# Design review: a minibinder against a uridine kinase-like protein

Target, a uridine kinase-like protein: MSAAPTTRIILLTGPSGSGKSRLSQRLGLPAVNLDNFYHDHDHPGLPSRFGIVDWDSPAAWNHNESLTALLSLAHTGRADIPIYDISTSRRTGMAHADVTGAPFVIAEGIFAAELIADATSHDILADALCISRPRAQTFIFRLMRDLAEARKPPLTLIRRGLGLARDEPGQIAAWVDKGCVPVTIAQATARVECLLRP

Starting minibinder, 84 residues: DPEEFDFDFDEFEKVLDGDGPLEIERLFRFPPDDDDDDSIEYVLLKVVREKDDDGNVIRITYELTVWDKNGNSRTFEFEDILEQ

Co-folded model of the target and the binder:
Amino acid sequence: MSAAPTTRIILLTGPSGSGKSRLSQRLGLPAVNLDNFYHDHDHPGLPSRFGIVDWDSPAAWNHNESLTALLSLAHTGRADIPIYDISTSRRTGMAHADVTGAPFVIAEGIFAAELIADATSHDILADALCISRPRAQTFIFRLMRDLAEARKPPLTLIRRGLGLARDEPGQIAAWVDKGCVPVTIAQATARVECLLRP
Amino acid sequence: DPEEFDFDFDEFEKVLDGDGPLEIERLFRFPPDDDDDDSIEYVLLKVVREKDDDGNVIRITYELTVWDKNGNSRTFEFEDILEQ
Repeated sequence: MSAAPTTRIILLTGPSGSGKSRLSQRLGLPAVNLDNFYHDHDHPGLPSRFGIVDWDSPAAWNHNESLTALLSLAHTGRADIPIYDISTSRRTGMAHADVTGAPFVIAEGIFAAELIADATSHDILADALCISRPRAQTFIFRLMRDLAEARKPPLTLIRRGLGLARDEPGQIAAWVDKGCVPVTIAQATARVECLLRP
Repeated sequence: DPEEFDFDFDEFEKVLDGDGPLEIERLFRFPPDDDDDDSIEYVLLKVVREKDDDGNVIRITYELTVWDKNGNSRTFEFEDILEQ
């Protein structure tokens, strides 16, 4: 006997600065940040590249813990979510999420596409989306945010943003190859609104 | 015309890095994003290069002004000292 989930998952990825959090605000849906599932900085076996931890690798991120949390959200409306401090690369505690009564929850992050196959096989997936905002908009919004934070030299931030913009088509293509649908914010909104009116 | 609104990342980088005029000012239009009222329409990049007596660039001053669709603007000013 398999019980139908009470909440379904919308997996959401996109480049930094692409507007992922704006979608959940527009729709009033609860959201979970998948970045909370990064391994602690002292986790044995963290992936490295040139002697430095590769936090962009899926191996730096706890796939199974995130899937367990999504299954719990989908079937019970509740889950325990780690609190992860990106500035220190440390897990600092646990938070309790309760989305009881919501038809969907948005699970967002750069690793969202890694969960598509498992979410599909467990029948909890409602949609898998990749925000595909114009590269120039993403570049400038990211740059404005980074310059306002003033944590690095401005030229460094500009050159990093240009590199990210150069890499973005390949990044989106990789997410699409894993099963994400590339969408604008308006297209994403329309897709979710359609789901809400079965 | 779809290419009329393409942001030219290569031209932006060329203005940033090139050995062009001592003072250059270039306006860039951004692709429209009809779904975002706060989207950016224009960026003005001004670059001033300062040379020493031998012709070496020793300082570059940047001014980046960003306009959104609502007419609001924000300016960032910074410099790079090339004696590293």

The target site is largely helical. A136, F139, I140, F141 and M144 form a nonpolar surface that continues through P154, L155, I158 and L162. The site also includes polar Q137 and T184 and several arginines, among them R22, R26, R133 and R159. All structures here are computed, so every effect on binding is a prediction rather than a measurement.

## The binder's long loop

The first candidate carries D35K, reversing a charge in an acidic stretch of the binder. D35 has no assignable partner, because the starting design cannot be placed reliably on the target. Per the model, D35K probably leaves affinity about the same. Placement remains uncertain, and the starting sequence stays as the working design.

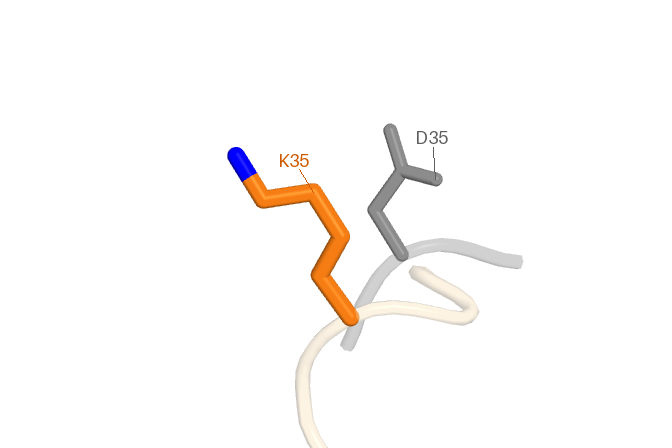
D35K, with the old binder laid onto the new pose and no target residue near enough to draw; close-ups show old side chains in gray, new ones in orange and target residues in blue. Here and below, any dashes link polar atoms that lie close in one sampled model; the discussion ignores those that don't recur across predictions.

Next is F30M, at a loop phenylalanine that likewise has no defined contacts. This binder is predicted to bind far more strongly than the working design. It takes a definite pose, with M30 against target A136, Q137 and I140. Flexible methionine may fit this helix surface where a rigid ring cannot. F30M is carried forward.

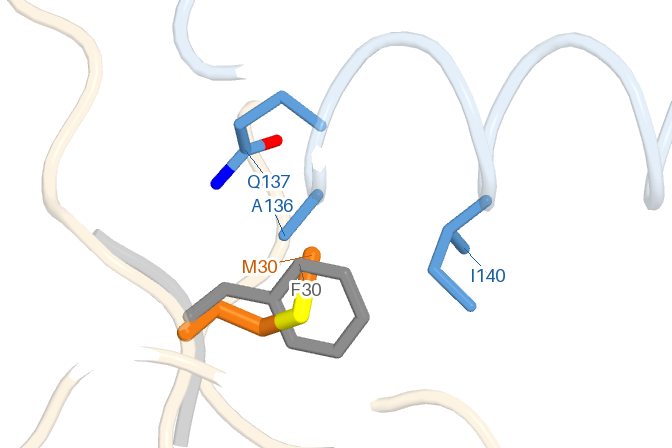
F30M with target A136, Q137 and I140.

I40V shortens a loop residue that rests on target I140 and F141 and makes a backbone hydrogen bond to Q137. The substitution greatly weakens predicted binding. The pose shifts, V40 lands on target P154 and L155, and binder L16 loses target L155. One methyl group may help hold this version of the binder in register, and I40 stays.

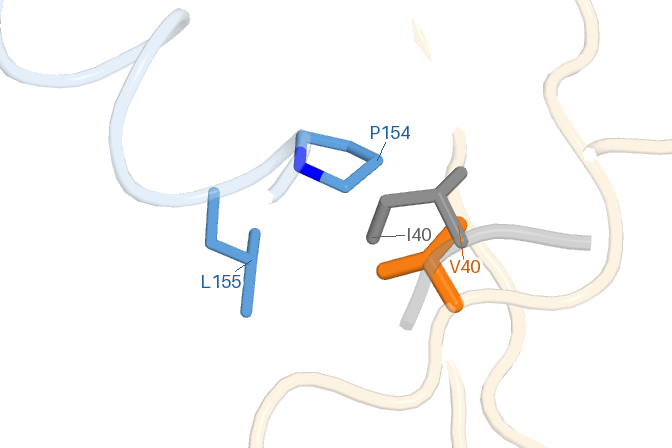
I40V with target P154 and L155, the old binder laid onto the new pose.

D35F and R74M come together. Binder D35 lies along target T184, I185 and A186, hydrogen-bonding to T184 and the backbone of the other two, while R74, on the binder's fourth strand, leans on target M144. With both in the binder, predicted affinity falls sharply. In a different pose, F35 meets target K152, P153 and P154, and M74 only grazes L155. Losing the aspartate's hydrogen bonds is a plausible cause, but the substitutions are not separated. Both are dropped.

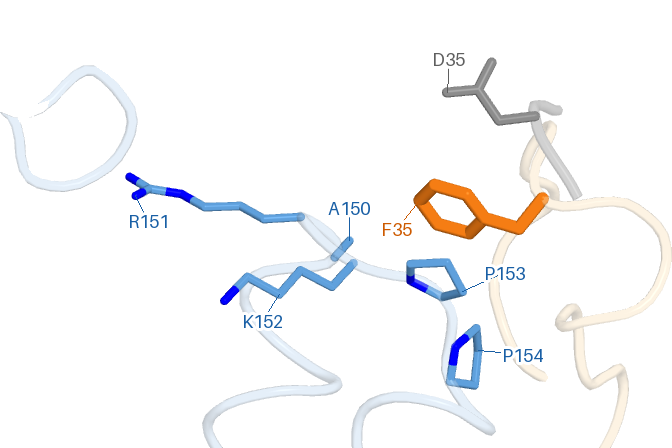
D35F with target A150 through P154, the old binder laid onto the new pose.

## The binder's helix, sheet and loops

F12M and V66T alter a helix residue touching target F139 and a third-strand residue touching target I140 and M144. Against the target, this variant is expected to perform worse than the working design. M12 keeps F139 and binder Y62 gains target P154, but T66 scarcely reaches either of valine's partners. A hydroxyl may suit that nonpolar patch poorly, although the lost ring could also matter. Neither is kept.

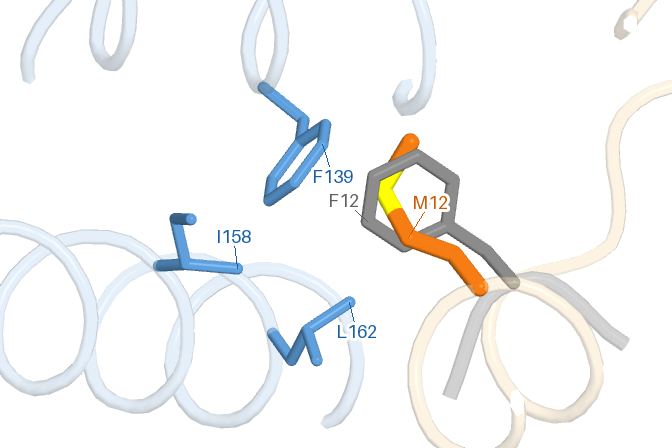
F12M with target F139, I158 and L162.

E4V replaces a glutamate near the binder's N terminus that has no lasting contact with the target. When it is modeled, the complex is stabilized. V4 has no steady partner either, so the contacts do not explain the gain. E4V joins F30M in the working design.

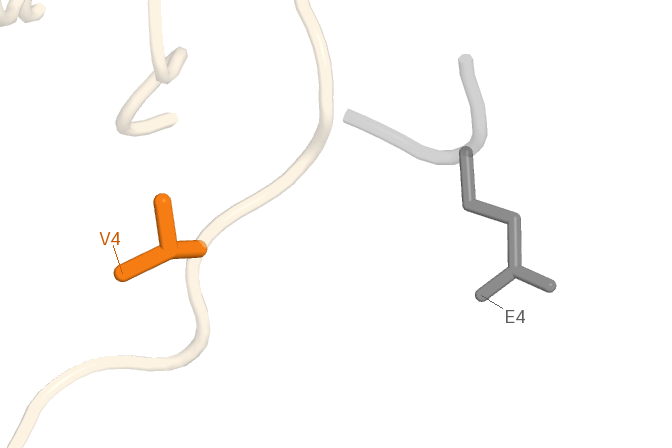
E4V, the old binder laid onto the new pose, with no target residue close enough to draw.

D37E lengthens an acidic loop residue that is not consistently touching the target. The model suggests that affinity is essentially unaltered. E37 also stays free, and a new salt bridge between binder E13 and target R166 brings no evident benefit. D37 remains.

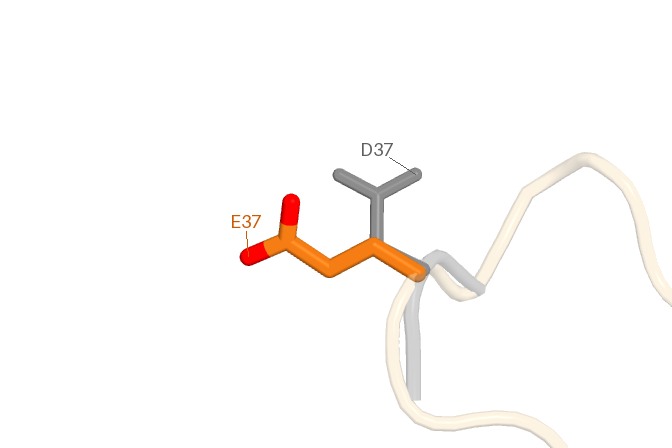
D37E, with no target residue within drawing range.

F12L and V66Q revisit the binder phenylalanine on target F139 and the valine on target I140 and M144. This candidate is computed to bind more weakly than the working design. L12 still meets F139, but Q66 retains only M144, and the pose shifts. Binder E13, L16 and F28 gain contacts with target R166, R159 and A136, respectively, while binder M30 and P31 lose A136 and P31 also loses P134. Both pairs tried at these positions remove a ring and make position 66 polar, so either feature could be responsible. The pair is set aside.

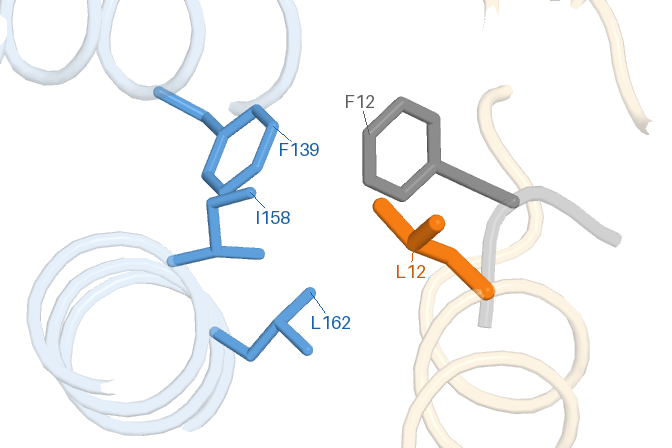
F12L with target F139, I158 and L162.

## Around the target helix bearing Q137 and I140

D37E is now paired with I40V. Binder D37 has no steady partner, while I40 covers target I140 and F141 and bonds through its backbone to Q137. The pair leaves predicted binding much as it is. E37 stays free and V40 preserves the isoleucine's contacts, though binder M30 slips off target Q137. The working design is unchanged.

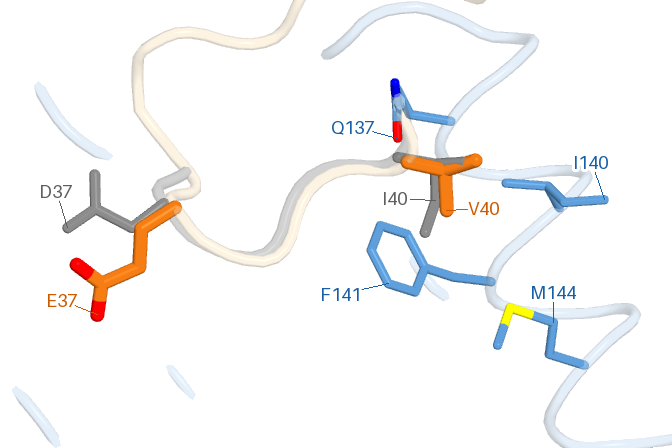
I40V and D37E with target Q137, I140, F141 and M144.

The following candidate has I40V alone, at the same contact with target Q137, I140 and F141. With valine in the binder, modeled affinity holds. V40 keeps those partners, and binder M30 again loses Q137. The same substitution was very costly before E4V, so its effect appears to depend on the rest of the binder, and the extra methyl is no general requirement. It is not adopted here.

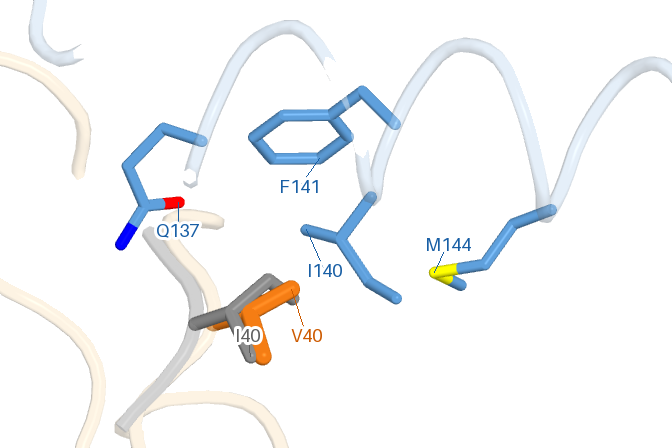
I40V with target Q137, I140, F141 and M144.

M30Y puts a ring where the binder's methionine lies against target A136, Q137 and I140. This variant is predicted to perform far worse than the working design, and it has no reliable placement. Since phenylalanine also leaves the pose undefined, this spot probably accommodates a slender chain better than an aromatic one. M30 stays.

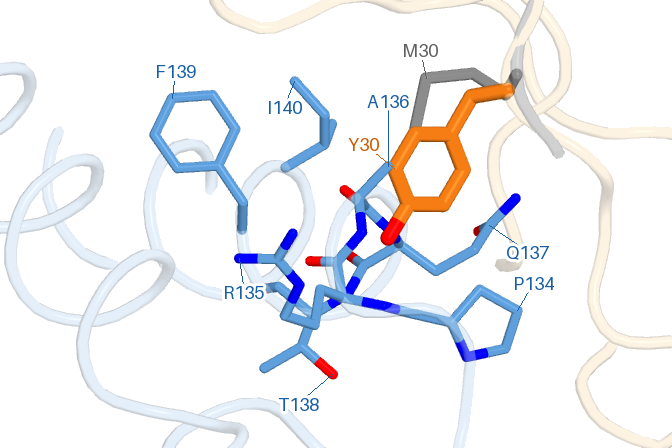
M30Y laid onto the earlier design's pose, with target P134 through I140.

F9R replaces a binder helix residue nestled among target R135, A136, F139 and A165. When it is modeled, the complex is severely destabilized, and no dependable pose emerges. Arginine likely sacrifices nonpolar contact while bringing positive charge near target R135 and R166. F9 is retained.

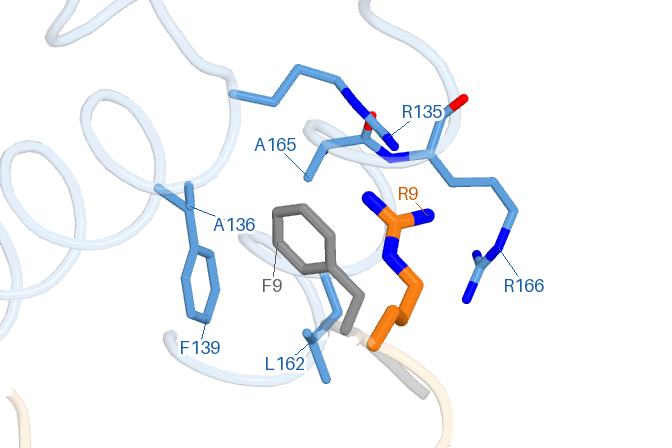
F9R laid onto the earlier design's pose, with target R135, A136, F139, L162, A165 and R166.

## The target's basic patch and neighboring surfaces

D36P is combined with I40V. Binder D36 forms salt bridges with target R22 and R133, and I40 contacts target Q137, I140 and F141. Per the model, the pair probably boosts affinity. V40 keeps the same partners, while P36 just brushes target R26. Binder D34 takes over from D35 the hydrogen bond to target T184 and the contact with A186, and binder D33 leaves target P134.

Because I40V alone is neutral in this background, the gain points to proline, at least alongside V40. Its restricted backbone may shape the loop well enough to outweigh the lost salt bridges. Both substitutions are carried forward.

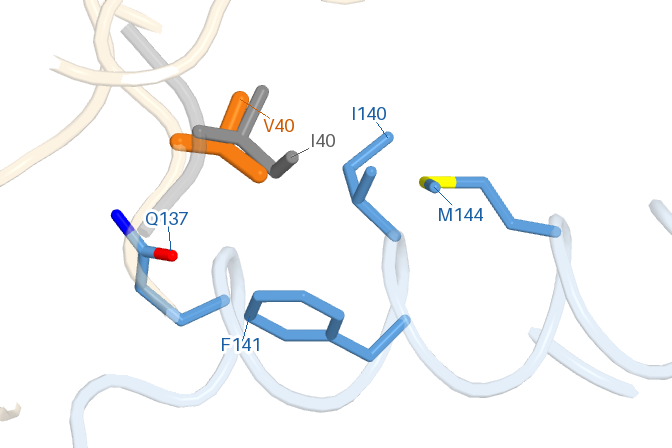
I40V with target Q137, I140, F141 and M144.

L16D and P31F change separate parts of the binder. Helix residue L16 touches target L155 and I158, while loop residue P31 sits on target P134 and A136 with a backbone hydrogen bond to Q137. This binder is expected to bind far more weakly than the working design, and it cannot be placed with confidence. A charge against nonpolar side chains, a bulky ring in place of proline, or both could be responsible. Neither is kept.

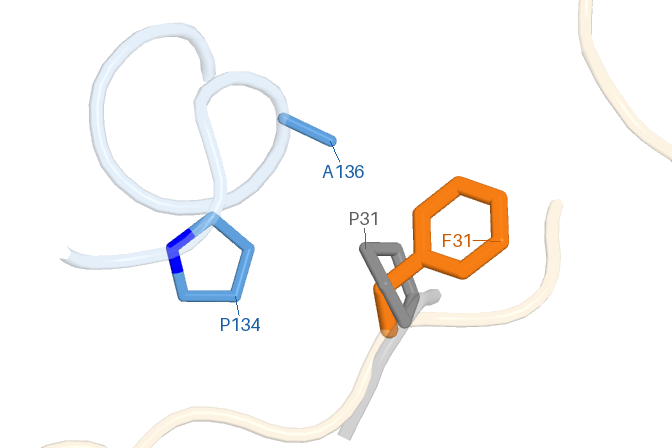
P31F laid onto the earlier design's pose, with target P134 and A136.

## The binder's strands and adjoining loop

V43M lengthens a second-strand residue that touches target I140. The substitution leaves computed binding about level. M43 still meets I140, and binder F12 gains target I158 and L162, while binder D37 loses a salt bridge to target R26. These changes may offset one another. V43 stays.

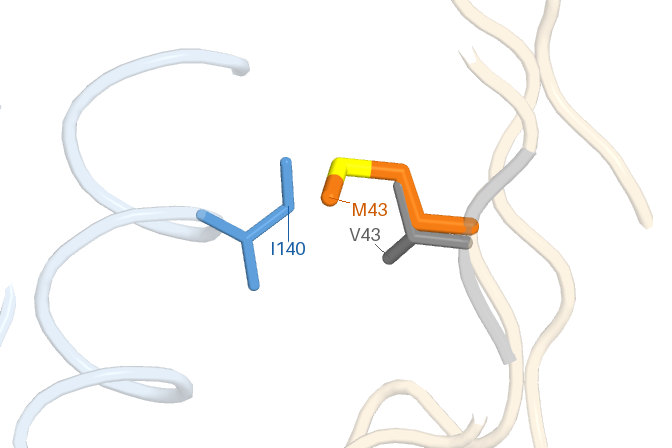
V43M with target I140.

E79Q neutralizes a fourth-strand residue with no persistent target contact. With glutamine in the binder, predicted affinity holds steady. Q79 also finds no partner, which probably explains the indifference. E79 remains.

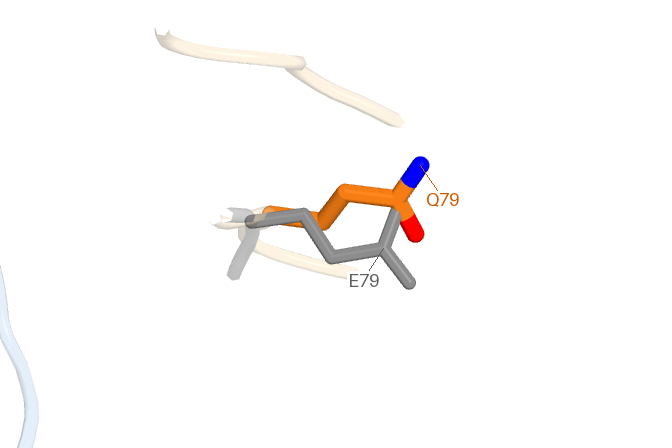
E79Q, with no target residue near enough to draw.

V40H puts a polar ring where the binder's valine touches target I140 and F141 and hydrogen-bonds to Q137. Against the target, the variant is predicted to perform on par with the working design. H40 loses F141 but keeps I140 and the backbone bond, suggesting some freedom in this side chain. V40 is retained.

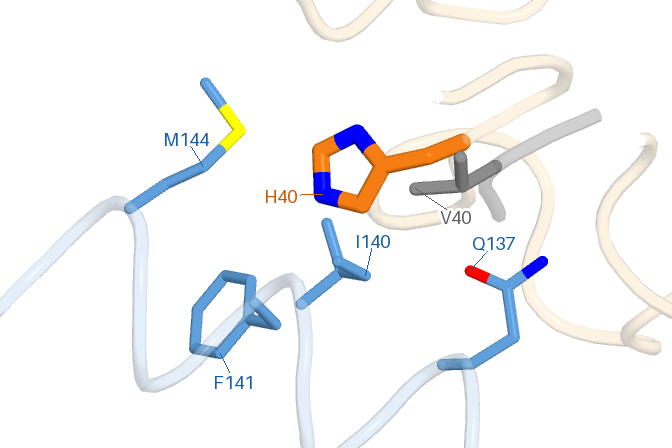
V40H with target Q137, I140, F141 and M144.

## What the target wants from a binder

The best design overall carries E4V, F30M, D36P and I40V. Its modeled interface is confident, and it is predicted to bind far better than the start.

Final sequence: DPEVFDFDFDEFEKVLDGDGPLEIERLFRMPPDDDPDDSVEYVLLKVVREKDDDGNVIRITYELTVWDKNGNSRTFEFEDILEQ

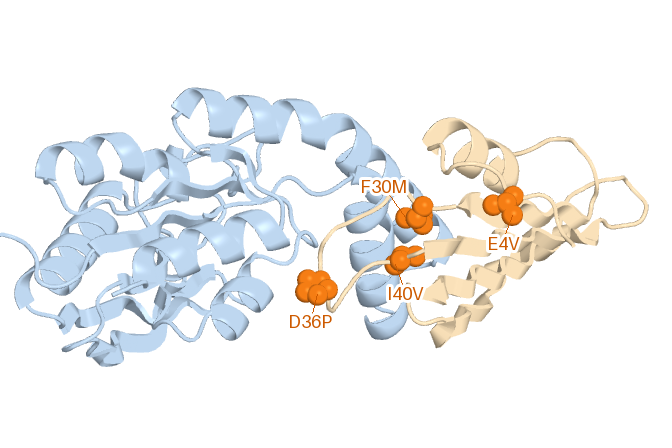
The whole final complex, with the target pale blue, the binder pale orange and side chains that differ from the start as orange spheres.

The predictions favor broad nonpolar coverage of the target's helices. Binder F7, F9 and F12 gather around target F139, and binder M30, V40, V43 and V66 around target I140. Binder F76 covers target M144 and L147, while binder L16, Y62 and F78 cover the patch of target P154, L155 and I158.

They also favor an acidic loop beside the target's arginines. Binder D33, D35, D37 and D38 form salt bridges among target R22, R26 and R133, and binder D34 hydrogen-bonds to target T184. Proline at 36, alongside V40, is preferred to another acid, and V4 helps for reasons the contacts do not reveal.

The clearest predicted preferences in the binder are flexible methionine at 30 and a large nonpolar side chain at 9. Positions 37, 43 and 79 tolerate the substitutions tried, as does 40 in the later designs. The predictions argue against an aromatic ring at 30 or arginine at 9. On the weaker evidence of paired substitutions, they also discourage D35F with R74M, L16D with P31F, and losing the ring at 12 while making 66 polar.